Client: The target is a nucleotidyltransferase, possibly just one domain of it: MKLSKEDIQKIKTVLELSPVDKAYIFGSYARGDADMDSDIDILLELDYSQHIGLAFVKIKNDLEDILKKPVDLLTEKSISKHISSFIKSDKKLIYER
The starting antibody Fv is: VH: QVQLVQSGAEVKKPGSSVKVSCKASGGTISDLIISWVRQAPGQGLEWMGWIFRKYGIINYAQKFQGRVIITADESSNTAYMELNSLKSEDTAVYYCAKGQPFANGRVKKIGISRLDIWGQGTMVTVSS VL: DIVLTQTPLSLPVSLGDQASISCRSSQSVVFINGTILLHWYLQKPGQSPKLLIYKVKWRYSGVPDRFSGSGSGTDFTLKISRVEAEDLGVYFCSQVDFDGRITFGAGTKLELK

The two are predicted to dock like this:
């Protein structure tokens, strides 16, 4: 199962109002092997030239509200070597400012 | 759909070891997080450890560190849990369960979220 | 390590009752994005545990909407709006800490009066 065009548009709508430069999906939705219980894994590149504050948590909550599914957000600053290997193999760009 | 089928019941003497197998179907073992959880008769659930073979990650519960060995074999698509120096209090049903990956926050490695698919359990009885 | 305290340990009910089970964590474990890895499992007699609710509030597929989860910080609740016979068994809460280690509560037995 992959994200629908409608789901991708919902994500873009939330991110356009947020201090986000780029967003990628990774994990099962990026590979196309997600099921109805799969989390939506999203990597954000934030615009740190703006005040971030609580924006990261707000983005997660807004995405979950519009998608009706759990969303796992990461930022590029939180990526470790092992997480980078997990993400690098299957990430897909879905939003760019 | 992933399914997990465990090896049959075992009766062991104190001081010996047991190795329980957990064969996966509907998925490749190295792509799965496999957790081991035991339940003594009439008792609750006790986590023992989990393995994510693809990333070389093994995480053991502190109580079992040094006594348990968790492995996964890609050629047989099977995970194993070996418990050494058995005592009568190790008498329990041993479950394997598939975990969902979780990659967020303070953890420098990929971790586990929840246990969504469980094997049928393996009864291990330790008696003289 | 996290310690999870479930109350009550035994919950006698009549069919159709509302039921509420508490899980209290010894530590607040909230990941950077606000995620809490607090889950609920049901074990029916003679069966393996089955996932019921994950990440505090999300129902696993096939779980009826009479089940709901809530909570924050260290206090979490599972509610059953109308208990049915298939709901009887032992309910376990579980939490994953920052190191990926799993803890289970002692269980709550939901049983007929």
Where do they meet?

Consultant: H: and L: mark the antibody's heavy and light chains, each numbered sequentially; unprefixed residues are the target's. The site includes acidic D37, D39 and D72, a stretch from F56 to P70, and a largely hydrophobic patch around L74, I83 and F86. All structures and binding effects here are computed predictions, not experimental findings.

Client: The first step is S to A at position L:61. This CDR-L2 serine touches M36 and hydrogen-bonds to D37 through both backbone and side chain. Would the variant be a stronger or weaker candidate?

Consultant: Weaker, the prediction suggests, so serine stays. Alanine keeps only the backbone bond, and the hydroxyl's bond to D37 is probably the main loss.

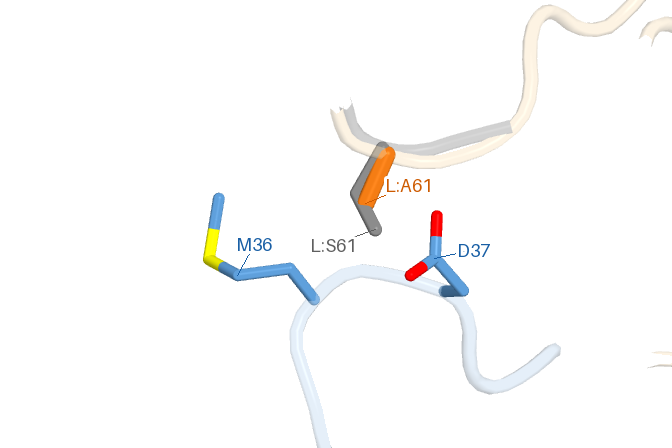
S to A at position L:61 beside M36 and D37, with the old side chain gray, the new one orange and target residues blue. These views use one predicted model apiece and draw its polar contacts as dashes; the text goes by what most predictions agree on, which may be fewer bonds.

Client: In CDR-L1, L:I32 grazes F56 and V57. Would I to V at position L:32 tighten or loosen the grip?

Consultant: Neither, in the model, so isoleucine remains. Valine rests against F56, apparently an even trade between similar hydrophobic side chains.

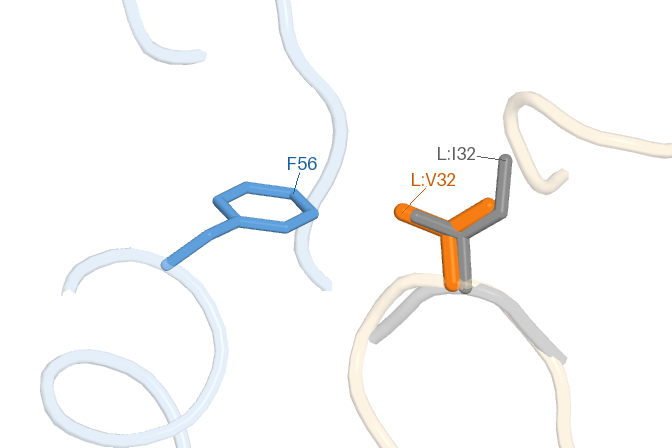
I to V at position L:32, near F56.

Client: H:Y55 in CDR-H2 lies against F86. How does binding shift, if at all, with Y to S at position H:55?

Consultant: Predicted binding hardly shifts, and tyrosine is kept. Serine scarcely reaches F86, and H:P101 and H:A103 lose touch with it too, so that packing seems dispensable.

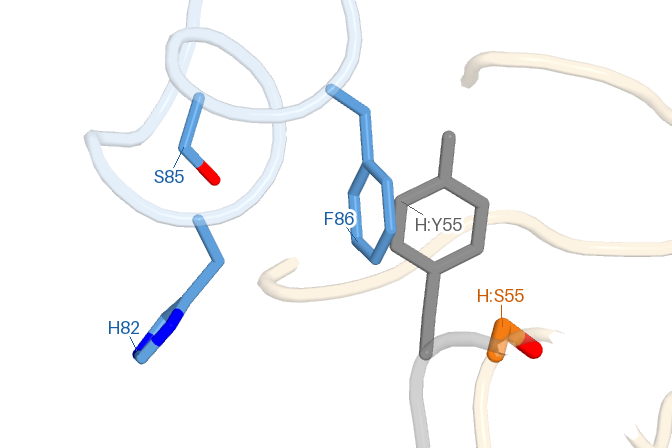
Y to S at position H:55, with H82, S85 and F86.

Client: H:K108 in CDR-H3 hydrogen-bonds to S80 through its backbone. Does K to G at position H:108 improve binding?

Consultant: Yes, predicted binding goes up, making this the best design so far. The S80 bond persists, while L:S61 slips off M36. The contacts don't explain the gain; perhaps glycine lets the loop settle more comfortably.

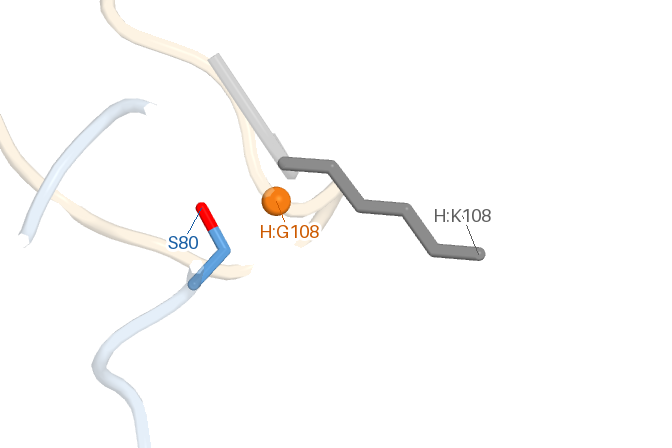
K to G at position H:108, beside S80.

Client: Now Y to A at position H:55 with K to N at position L:55. The tyrosine touches F86, and the CDR-L2 lysine forms a salt bridge with D39. Good idea or bad for binding?

Consultant: Modelled binding drops, so neither is kept. Alanine only brushes H82, asparagine has no steady partner, and L:Y54 loses its bond to D37, though H:A103 gains one to D72. Since serine is tolerated at H:55, I suspect the lost salt bridge, but the pair can't prove it.

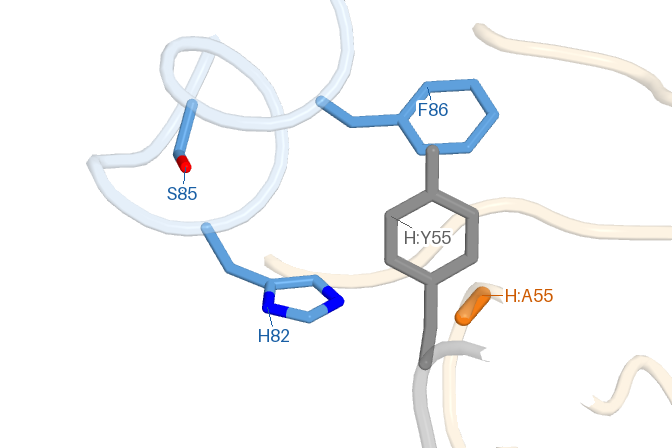
Y to A at position H:55, with H82, S85 and F86.

Client: L:N33 in CDR-L1 sits against F56 and K60, hydrogen-bonding to D72 and the L73 backbone. Is N to D at position L:33 a stronger or weaker candidate?

Consultant: Stronger, by prediction, and it joins H:G108 in the best design so far. Aspartate keeps the packing and the L73 bond, and L:T35 gains a hydrogen bond to K60. A negative charge near that lysine plausibly outweighs repulsion from D72.

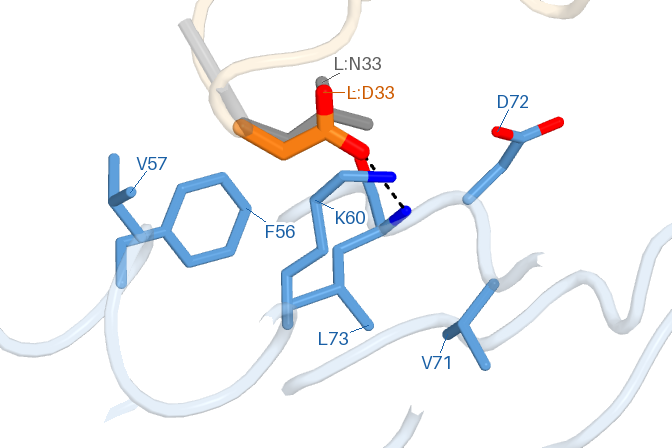
N to D at position L:33, among F56, V57, K60, V71, D72 and L73.

Client: H:A103 in CDR-H3 now touches F26 and L74. Would A to P at position H:103 tighten or loosen the hold?

Consultant: Neither is expected, so alanine stays. Proline keeps both contacts and adds D72, suggesting that either compact side chain fits.

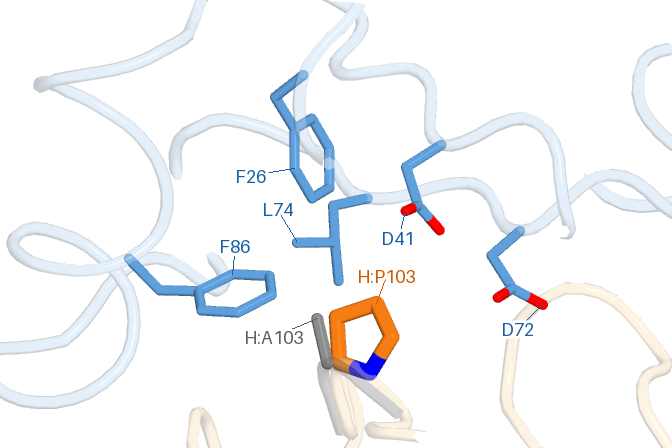
A to P at position H:103, with F26, D41, D72, L74 and F86.

Client: Nearby, H:P101 just skims F86. How does binding shift with P to A at position H:101?

Consultant: Computed binding stays level, and proline remains. Alanine makes no lasting contact, but there is probably little to lose.

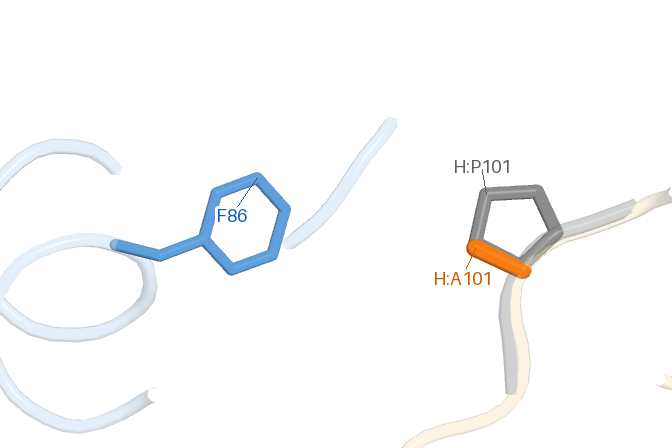
P to A at position H:101, near F86.

Client: L:D33 lies against F56, K60 and L73, close to D72, and bonds to the L73 backbone. Does D to Y at position L:33 improve binding?

Consultant: No, it is predicted to bind worse, so aspartate stays. Tyrosine reaches L74 and hydrogen-bonds to T75 and S78, but gives up the L73 bond and the K60 contact, while L:T35 switches from K60 to D72. The wider reach apparently can't replace a small acidic group's fit.

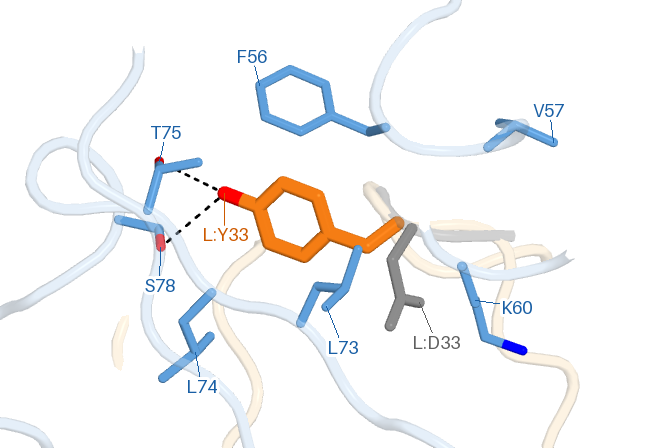
D to Y at position L:33, with F56, V57, K60, L73, L74, T75 and S78.

Client: What about G to F at position H:108 with L to K at position L:38? The glycine bonds to S80; the CDR-L1 leucine has no steady target contact. Good idea or bad?

Consultant: Bad, as predicted affinity falls, and both are dropped. Phenylalanine keeps the bond and leans on S80, while lysine finds no partner. Bulk may hinder the loop, or the charge may disturb the antibody itself; I can't separate them.

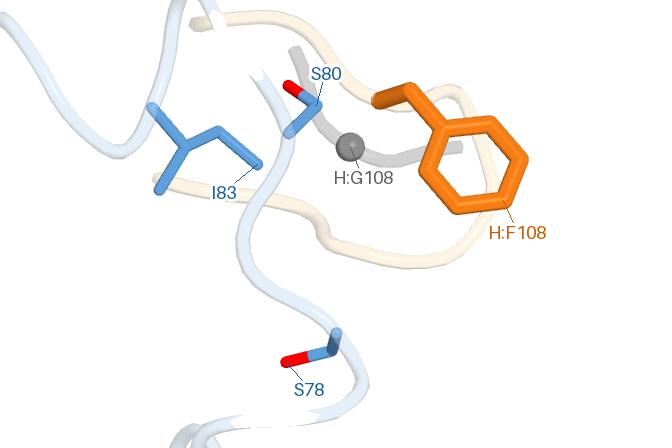
G to F at position H:108, with S78, S80 and I83.

Client: H:Y55 still rests on F86. Is Y to F at position H:55 stronger or weaker?

Consultant: It seems equivalent in the model, so tyrosine stays. Phenylalanine packs on F86 as well, implying that the hydroxyl adds little.

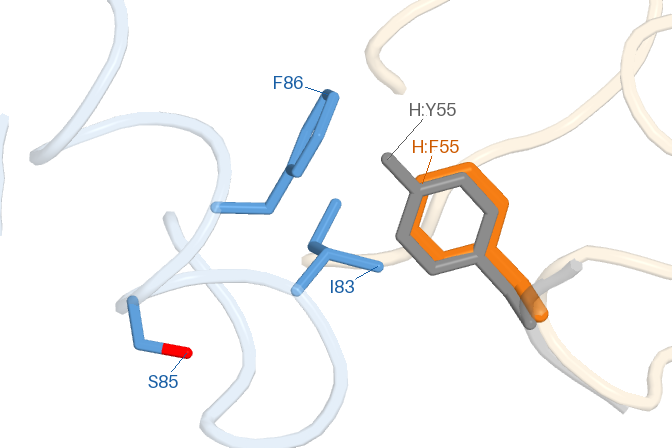
Y to F at position H:55, with I83, S85 and F86.

Client: H:N104 in CDR-H3 grazes L74 and I83. Framework residue L:Y54 touches P70 and hydrogen-bonds to the D37 backbone. Would N to H at position H:104 with Y to F at position L:54 tighten or loosen the grip?

Consultant: Neither, the model suggests, and the pair isn't kept. Histidine meets L74 as H:A103 leaves it, and phenylalanine keeps P70 without the D37 bond. That bond may be expendable, or the effects may cancel.

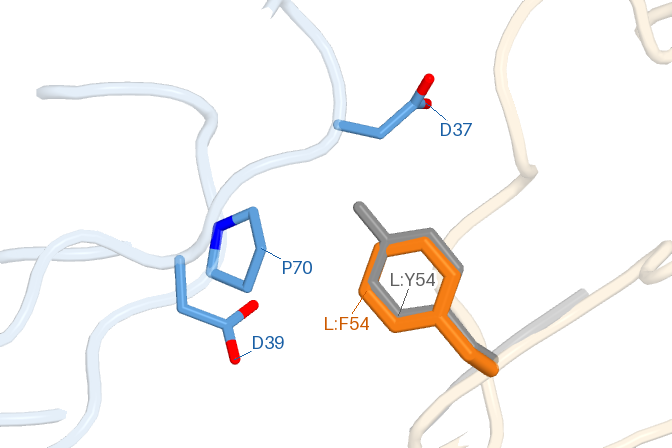
Y to F at position L:54, with D37, D39 and P70.

Client: L:I32 now contacts F56, and L:Y60 in CDR-L2 lies against D37. How does binding shift with I to L at position L:32 plus Y to K at position L:60?

Consultant: It shifts upward in the prediction, and both enter the best design so far. Lysine forms a salt bridge with D37, leucine only brushes F56 and V57, and H:Y55 picks up S85. Charge pairing is the likelier cause, though neither substitution is tested alone.

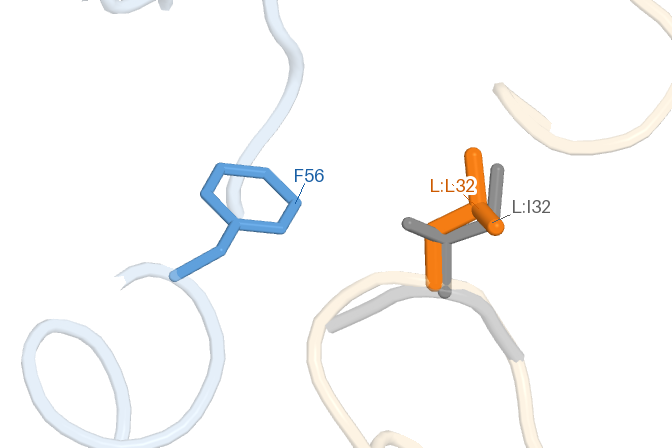
I to L at position L:32, near F56.

Client: H:I110 in CDR-H3 packs against F86, and L:L32 skims F56 and V57. Does I to P at position H:110 with L to S at position L:32 improve binding?

Consultant: No, modelled binding worsens, so neither carries forward. Proline touches I83 instead of F86, serine stays peripheral, and H:N104 gains contact with L74 and a bond to the L73 backbone. Proline may distort the loop, or serine may be too polar for its surroundings.

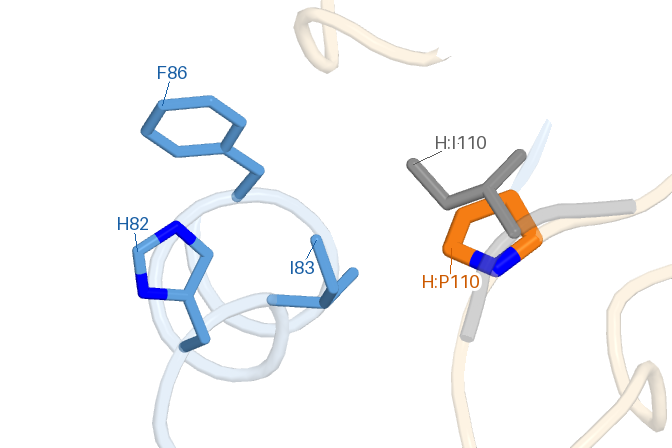
I to P at position H:110, with H82, I83 and F86.

Client: L:Y54 touches D37 and P70 and bonds to the D37 backbone. Y to M at position L:54: good idea or bad?

Consultant: Neither; predicted binding holds steady, and tyrosine remains. Methionine keeps only the packing on D37, and H:Y55 loses S85. As with phenylalanine, the hydrogen bond appears nonessential.

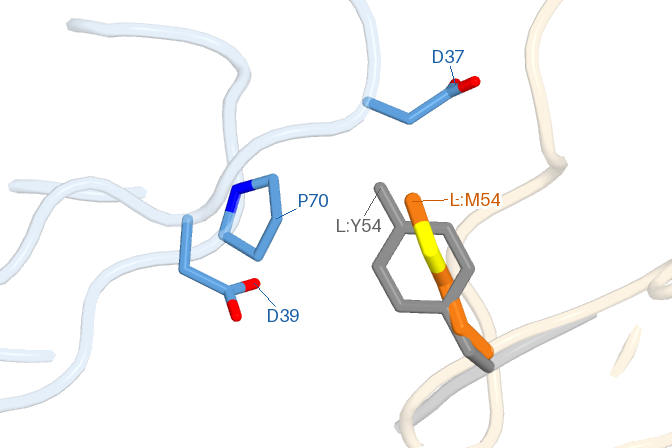
Y to M at position L:54, with D37, D39 and P70.

Client: Which design is best overall?

Consultant: The one carrying H:G108, L:L32, L:D33 and L:K60, predicted to bind far better than the start, with a confidently modelled interface: VH: QVQLVQSGAEVKKPGSSVKVSCKASGGTISDLIISWVRQAPGQGLEWMGWIFRKYGIINYAQKFQGRVIITADESSNTAYMELNSLKSEDTAVYYCAKGQPFANGRVGKIGISRLDIWGQGTMVTVSS VL: DIVLTQTPLSLPVSLGDQASISCRSSQSVVFLDGTILLHWYLQKPGQSPKLLIYKVKWRKSGVPDRFSGSGSGTDFTLKISRVEAEDLGVYFCSQVDFDGRITFGAGTKLELK

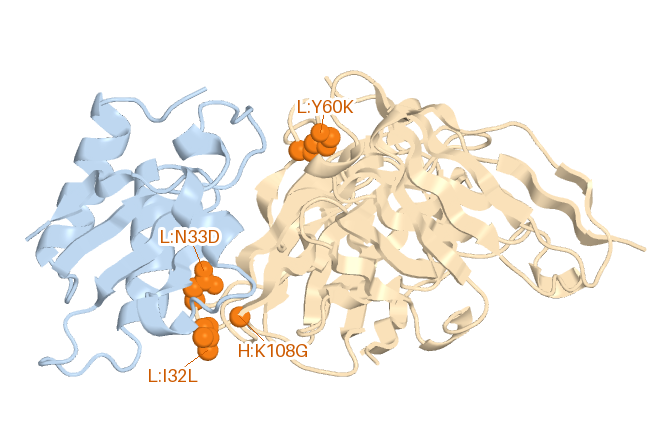
The final complex, with the target pale blue, the binder pale orange and side chains that differ from the start as orange spheres.

Client: So what does this target want from a binder?

Consultant: The predictions favor positive and hydrogen-bonding partners for its aspartates: L:K60 and L:S61 at D37, L:K55 at D39 and D72, and H:R114 at D37 and D39. They also favor a small acidic residue at L:33 near K60, and glycine at H:108, whose backbone meets S80. H:I110 covers F86, H:F102 meets D72, and L:W58 spans E64 to P70, though those two aromatics and H:R114 are never varied.

H:55, H:101, H:103 and L:54 tolerate some change without predicted gain. The predictions argue against alanine at L:61 and tyrosine at L:33. Less certainly, since they come from paired substitutions, they discourage removing the L:55 charge, bulk at H:108, lysine at L:38, proline at H:110 and serine at L:32.